The starting design was an 85-residue helical minibinder set against a DUF4440 domain-containing protein from Pseudomonadota. Its first helix lay across the target's strands and neighbouring loops, and the start of its fourth helix made a second point of attachment. Every structure and binding outcome described here was computed, not measured.

Target sequence: MTTRRHALLAAATLPAAASAASEPGWPSADEIARRVEEARAAETAFAAAFAARDVAGFRRMLAPDTIWMGKAPLHGPDAVMTAWNGLLTSPKPPFSWSPDLVLVLPSGDLARTTGPVLDPDGKVTARFQSVWRRKPAGGWEIVFDFGTEVCR

Starting binder sequence: MSKKSFESRLFTLSFMIGALTPEEVEEVLKNPEGYMKKYEELEEEGIESFSDAIRIALGLPPSSKSKKVIKRYKKTLKEKEKEAQ

The predicted pose of the binder on its target:
């Protein structure tokens, strides 16, 4: 093995202009933009499932290792569904939300979604904060969820 | 504030924000009209946070470090102590 061949292989494997997208397995900027819109659609569909009283659809969006904030953390989908049962089964949803900010990490594997939470009179009372993980086959699942209060 | 808006905000405090336990929400809901009045009084006194106002009304420490909020909380504690005597 000669130094010239080693240098040539090293030069041939220095994809300076294109390497940001290929290192270390990170998606292209165009793919990240597509994943942002997929995560926005996932959050929108999640909010729609809640509004429609679609309990099964709501549960399907939860990662098996999800952790949700309450006063104490809720670990896993069973704990979330038990705690939220009253909110999910009431005749009308007690609140609604929609995403107004979606970010995806450069690795393409995590998304952060945020947006306003509205009461039944249409007043913004909180902002939700969710973290989604991309599944190997595609699609998104919720791994963290919490909210922050909006003051008067 | 409508009664349904008040209830909605209590649910967001418990299930999204973590400022109240479900048991504390249940306590408020035993007398929602009374707690709405207490909230309105505290709001008029300058307590800006809904969660801090409800927590003060329950005799629970608010999260704000504002001198006004802390002073109002301590006033409520003194009132509750006198009522228990």
């Amino acid at each position: 093995m000669t130094t010239r061949r080693h240098a040539l292989l090293a030069a041939a494997t220095l994809p300076a202009a294109a390497s940001a997208a290929s290192e270390p397995g990170w998606p292209s900027a165009d793919e990240i933009a597509r994943r942002v819109e997929e995560a926005r659609a996932a959050e929108t569909a999640f909010a729609a499932a809640f509004a429609a009283r679609d309990v099964a659809g709501f549960r399907r969006m939860l990662a098996p290792d999800t952790i949700w904030m309450g006063k104490a953390p809720l670990h896993g989908p069973d704990a979330v569904m038990t705690a939220w049962n009253g909110l999910l089964t009431s005749p009308k949803p007690p609140f609604s939300w929609s995403p107004d900010l979606v970010l995806v990490l450069p690795s393409g594997d995590l998304a952060r979604t945020t947006g306003p939470v509205l009461d039944p009179d249409g007043k913004v009372t909180a902002r939700f904060q969710s973290v989604w993980r991309r599944k190997p086959a595609g699609g998104w699942e919720i791994v963290f969820d919490f909210g922050t209060e909006v003051c008067r | 504030m409508s009664k349904k808006s008040f209830e909605s905000r209590l649910f967001t405090l418990s299930f999204m924000i973590g400022a109240l336990t479900p048991e504390e929400v249940e306590e408020v809901l035993k007398n929602p009209e009374g707690y709405m009045k207490k909230y309105e009084e505290l709001e008029e006194e300058g307590i800006e946070s809904f969660s801090d106002a409800i927590r003060i009304a329950l005799g629970l420490p608010p999260s704000s470090k504002s001198k006004k909020v802390i002073k109002r909380y301590k006033k409520t504690l003194k009132e509750k102590e006198k009522e228990a005597q």

At the polar end of helix 1, binder Ser2, Ser5 and Ser8 hydrogen-bonded to target Asp121, Asp119 and the Pro94 backbone, respectively. Further along, binder Phe11, Phe15 and Met16 covered a hydrophobic patch that included target Trp84, Leu87, Phe95 and Val117, while binder Ile17 rested on target Thr148 and Glu149. Binder Ser49, Phe50 and Ser51 all hydrogen-bonded to that same glutamate. Each mutant was built on, and compared with, the current lead, initially this design.

The first swap, I17Y, was predicted to be severely damaging. Isoleucine had fitted against target Thr148 and Glu149, but with tyrosine the binder could not be placed reliably. A long aromatic side chain may be hard to accommodate so close to the target strand.

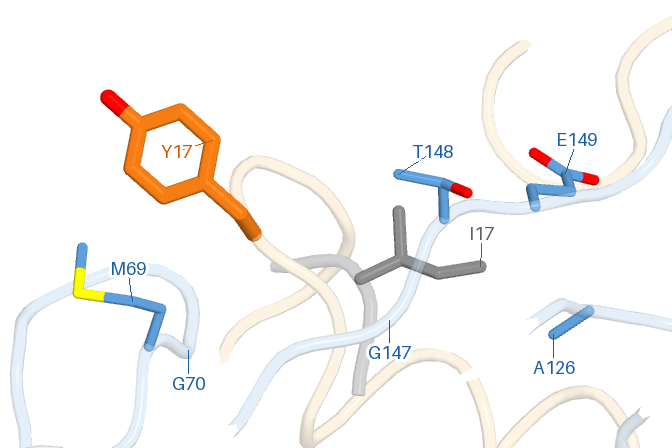
I17Y beside target Thr148 and Glu149, with the old side chain gray, the new one orange and target residues blue. Throughout, dashed lines are the polar contacts of just the one model drawn; the description keeps to bonds found in a majority of the models.

The mutant F11Y/M16F/I17Y also underperformed badly in silico. Binder Tyr11 stayed on target Leu87 but lost Pro94, binder Phe16 added packing against target Phe128 and Gly147, and binder Tyr17 touched the same residues as isoleucine had. These contacts do not explain the loss, although the single swap makes Tyr17 the natural suspect.

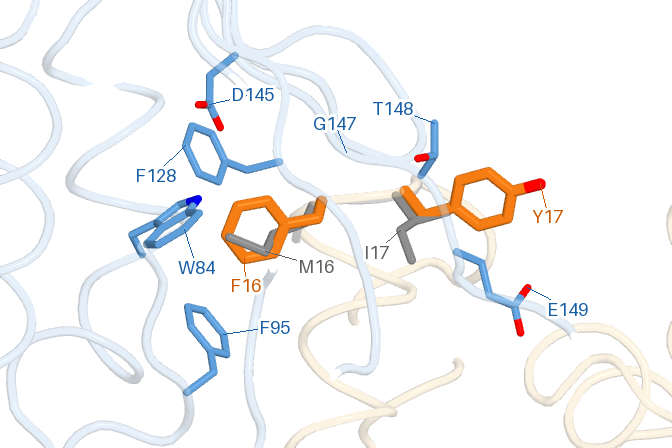
M16F and I17Y among target Trp84, Phe95, Phe128, Thr148 and Glu149.

For F15M/E48N/F50Q, predicted affinity was far lower, and no dependable binding mode emerged. Binder Phe15 had covered target Ala83, Trp84 and Leu87, binder Glu48 had grazed the target's C-terminus, and binder Phe50 had held target Glu149 through its backbone. Losing the ring at position 15 is a plausible cause, but the three effects could not be separated.

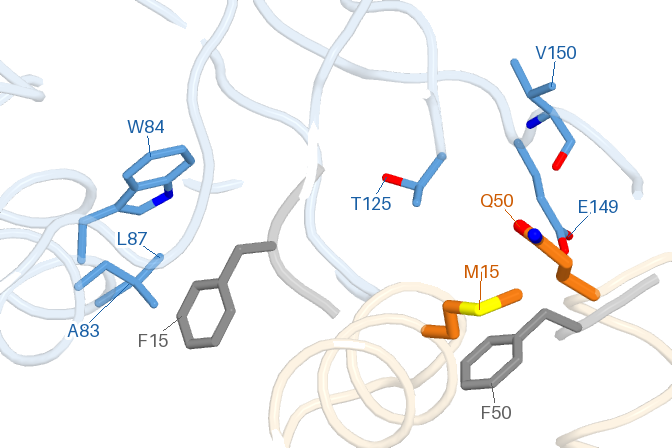
F15M and F50Q overlaid on the lead's pose, near target Trp84, Leu87 and Glu149.

K4R/R9G/E43N was predicted to impair binding greatly. In helix 1, Lys4 had leaned on target Pro120 and Arg9 on target Thr125, whereas Glu43 in helix 3 had no consistent partner. The mutant's placement was uncertain. Glycine removed a positive charge near target Lys123, but it also tends to destabilize helices, which may have outweighed any relief.

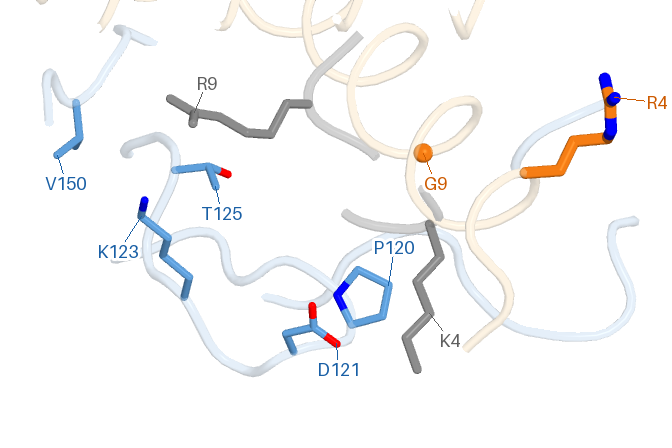
R9G and K4R overlaid on the lead's pose, near target Pro120, Lys123 and Thr125.

K4H/R9L/Y39S was predicted to be very harmful as well, leaving no trustworthy complex. It replaced the same two neighbours of target Pro120 and Thr125, this time with a helix-friendly leucine at position 9. Binder Tyr39 in helix 3 made no lasting target contact, so any effect of shrinking it probably came through the binder's own fold.

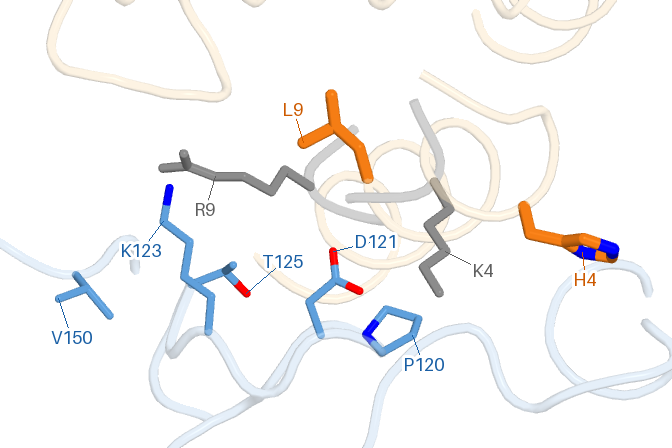
R9L and K4H beside target Pro120, Lys123 and Thr125.

With F15H/I17R/L20V, predicted affinity was lower. Binder His15 gained a hydrogen bond to the target's Ala83 backbone, and binder Arg17 a salt bridge to target Glu149, while loop residue 20 lost its faint contact with target Lys71. Elsewhere, binder Ser8 came off target Pro120, binder Met16 came off target Trp84, and binder Ser51 lost a hydrogen bond to target Glu149. The new polar links apparently did not repay the disturbance around them.

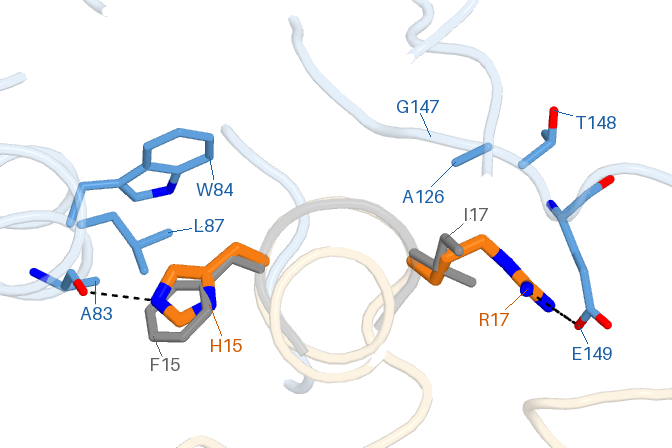
F15H and I17R with target Ala83, Trp84, Leu87 and Glu149.

S2G/I17V/E43H underperformed the current lead by a wide margin in silico, and its position on the target was unresolved. Glycine removed the hydroxyl that had bonded to target Asp121, and valine shortened the side chain lying on target Thr148 and Glu149. Either loss could have mattered, as could an indirect effect from binder position 43.

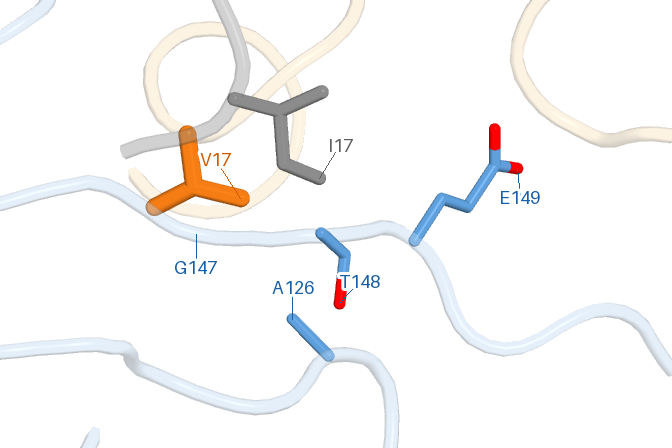
I17V overlaid on the lead's pose, near target Gly147, Thr148 and Glu149.

The single swap S8D was predicted to be highly damaging. Binder Ser8 had bonded to the target's Pro94 backbone while tucked against Asp119 and Pro120, and the mutant had no reliable pose. Charged aspartate cannot donate a hydrogen bond as serine does, and it would probably be repelled by target Asp119.

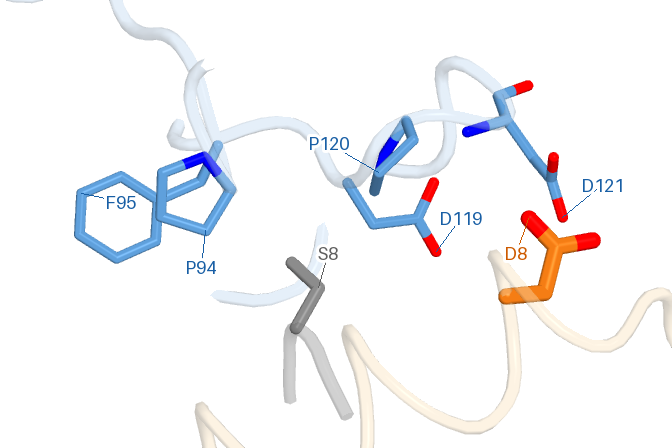
S8D overlaid on the lead's pose, near target Pro94, Asp119 and Pro120.

K4E/F11Y/M16F was predicted to improve binding and became the current lead, so all three swaps were carried forward. Binder Glu4 kept its contact with target Pro120 and added a salt bridge to target Lys92. Binder Tyr11 lay against target Leu87 and Phe95. Binder Phe16 retained methionine's contacts, including the backbone hydrogen bond to target Gly147, and also reached target Trp97 and Phe128, suggesting that a ring filled this aromatic pocket better. No swap can be credited alone. Notably, F11Y/M16F had fared very poorly alongside I17Y and without K4E, so the same swaps can accompany opposite outcomes.

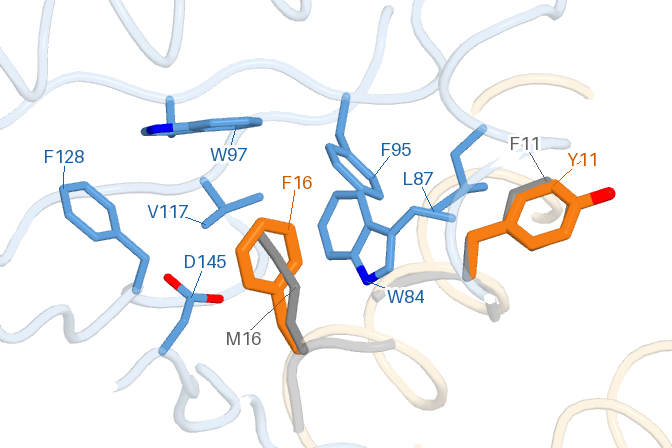
M16F and F11Y among target Trp84, Leu87, Phe95, Trp97 and Phe128.

On this new background, S5E/R9Q/L20Y gave a much lower predicted affinity and no settled placement. Binder Ser5 had hydrogen-bonded to target Asp119, so glutamate probably set one negative charge against another. The accompanying swaps altered the binder's neighbours of target Thr125 and Lys71, and their share of the loss is unknown.

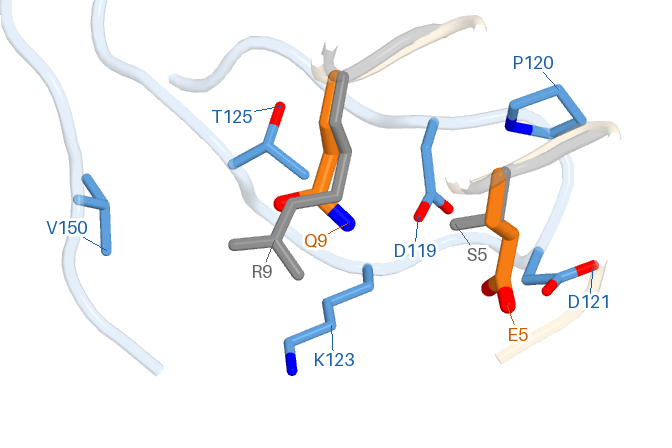
R9Q and S5E overlaid on the lead's pose, near target Asp119, Lys123 and Thr125.

E4N/E43W/F50H was predicted to be strongly harmful. In the current lead, binder Glu4 paired with target Lys92, and binder Glu43 now paired with target Arg152. Removing both salt bridges may explain why no clear complex formed in the model, though the swap at binder position 50, whose backbone had held target Glu149, could also have contributed.

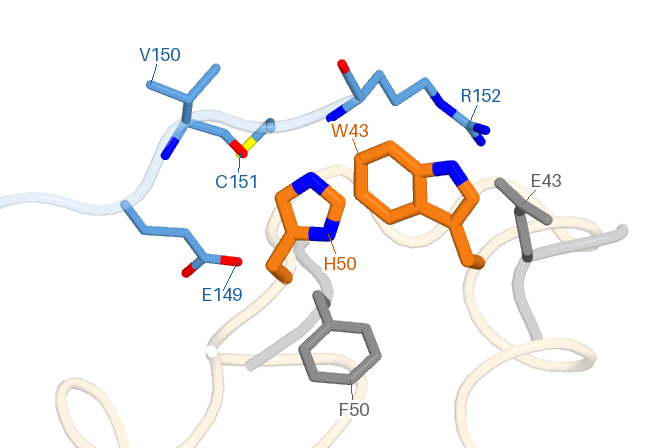
F50H and E43W overlaid on the lead's pose, near target Glu149 and Arg152.

S5F alone was predicted to impair binding sharply, and the binder could no longer be located with confidence. Phenylalanine could not replace serine's hydrogen bond to target Asp119 and needed much more room. Together with the mutant containing S5E, this suggests that the site suits a small hydrogen-bond donor.

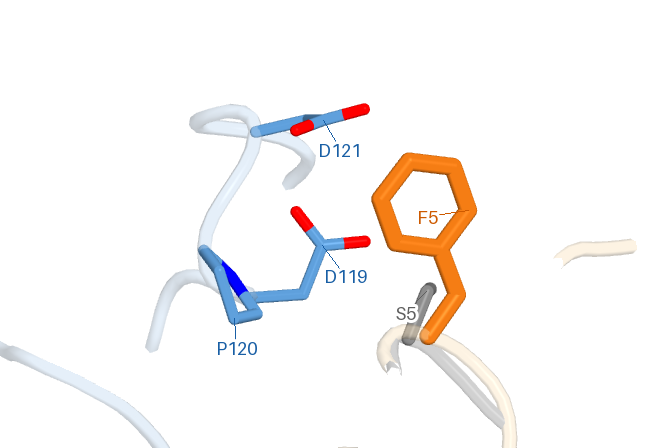
S5F beside target Asp119, Pro120 and Asp121.

T12I/G18K/E48D underperformed heavily in silico. Binder positions 12 and 18 had only skimmed the target, but Ile12 now pressed against target Phe95 and Val117, and Lys18 against target Met69 and Gly70. Binder Asp48 remained as peripheral as the glutamate. The contacts offer no explanation, and they show that touching more of the target need not raise predicted affinity.

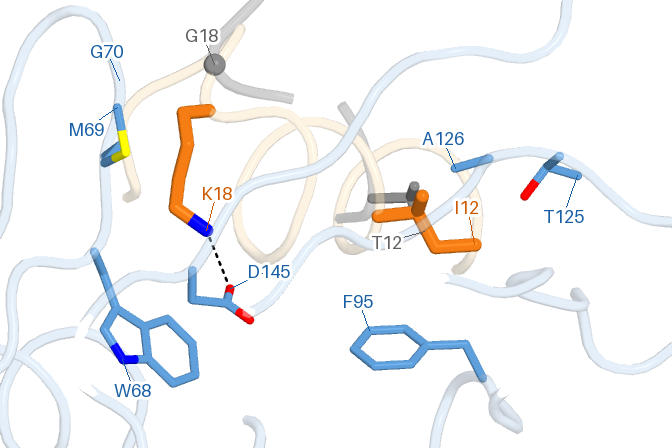
T12I and G18K with target Met69, Gly70, Phe95 and Thr125.

F15Y was predicted to be harmless but brought no clear gain, so it was not kept. Tyrosine preserved the packing against target Trp84 and Leu87 and hydrogen-bonded to the target's Ala83 backbone. The six-membered ring seems to be the useful feature here, and the extra bond may only have offset the cost of taking a hydroxyl out of water.

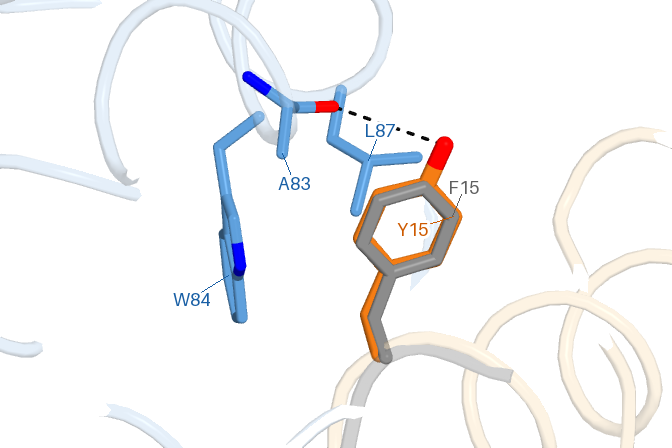
F15Y against target Ala83, Trp84 and Leu87.

Predicted affinity was far lower for S14L. Ser14, in helix 1, had only brushed target Gly70 and Lys71, yet the leucine mutant had no convincing pose. Such light contacts do not account for the result, although there may simply have been too little space for a larger residue.

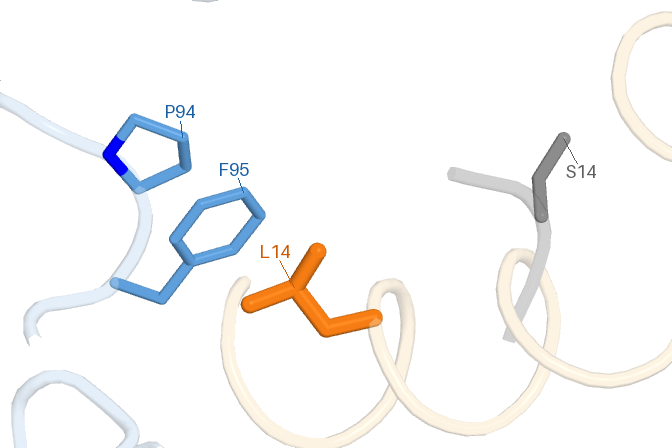
S14L overlaid on the lead's pose, near target Pro94 and Phe95.

S49N was predicted to be tolerated, with essentially no change, and the current lead stayed. Serine in this binder loop had hydrogen-bonded to target Glu149, whereas asparagine made only glancing contact with target Glu149 and Cys151. That bond therefore looked dispensable, perhaps because binder Phe50 and Ser51 also held the glutamate.

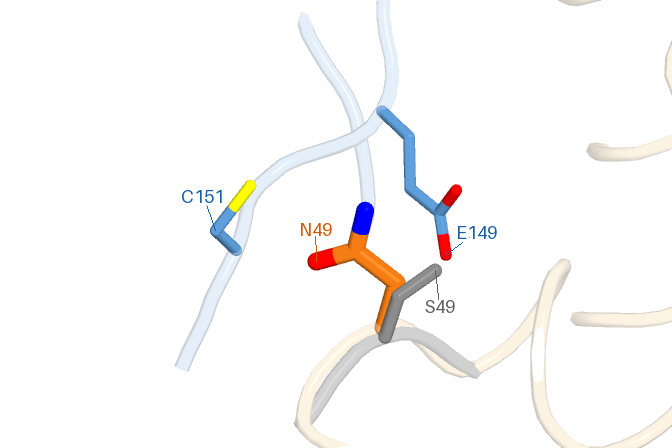
S49N beside target Glu149 and Cys151.

R9L/L20I/S49V was predicted to be very damaging, with no credible placement. Valine could not bond to target Glu149, but S49N had lost that bond at little cost, and binder Leu20 had scarcely reached target Lys71. Suspicion falls on binder Arg9, since every mutant replacing it fared very poorly despite its like-charged neighbour, target Lys123. It was never swapped alone, however.

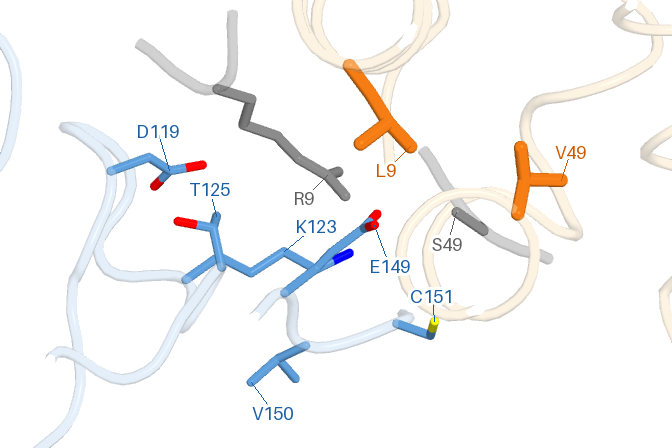
R9L and S49V overlaid on the lead's pose, near target Lys123, Thr125 and Glu149.

L20W outperformed the current lead in silico and was kept. Like leucine, tryptophan in this binder loop hardly touched target Lys71, and the differences appeared along helix 1. Binder Thr12 gained packing against target Val117, and binder Leu13 against target Glu149. Binder Ile17 exchanged target Glu149 for Gly147, while binder Phe16 lost target Trp97. The large ring may have acted indirectly, by adjusting how the helix was seated.

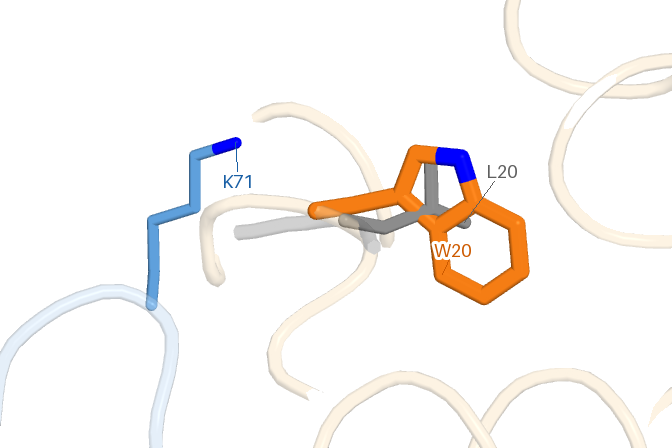
L20W beside target Lys71.

The best design overall was therefore K4E/F11Y/M16F/L20W. It far outperformed the starting design in silico, and its interface was predicted with confidence.

Final binder sequence: MSKESFESRLYTLSFFIGAWTPEEVEEVLKNPEGYMKKYEELEEEGIESFSDAIRIALGLPPSSKSKKVIKRYKKTLKEKEKEAQ

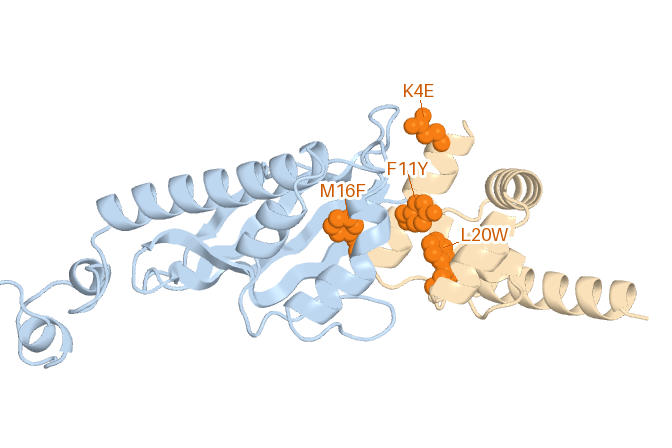
The whole final complex, with the target pale blue, the binder pale orange and the side chains that differ from the start as orange spheres.

Against this target, the predictions favored an interface carried by helix 1. Its hydrophobic stretch did best with aromatic residues at binder positions 11, 15 and 16, facing target Trp84, Leu87, Phe95, Val117 and Phe128, and either phenylalanine or tyrosine served at 15. Its polar end favored serines at 5 and 8 beside target Asp119, and the best design included a glutamate at 4 within reach of target Lys92. Beyond that helix, binder residues 50 and 51 held target Glu149, position 49 accepted serine or asparagine, and tryptophan was preferred to leucine at 20.

The predictions disfavored bulky replacements at binder positions 5 and 14, an acid at 8, and tyrosine in place of isoleucine at 17. On the weaker evidence of combined swaps, they also argued for leaving binder Arg9 alone and for distrusting new polar contacts that come at the expense of existing packing.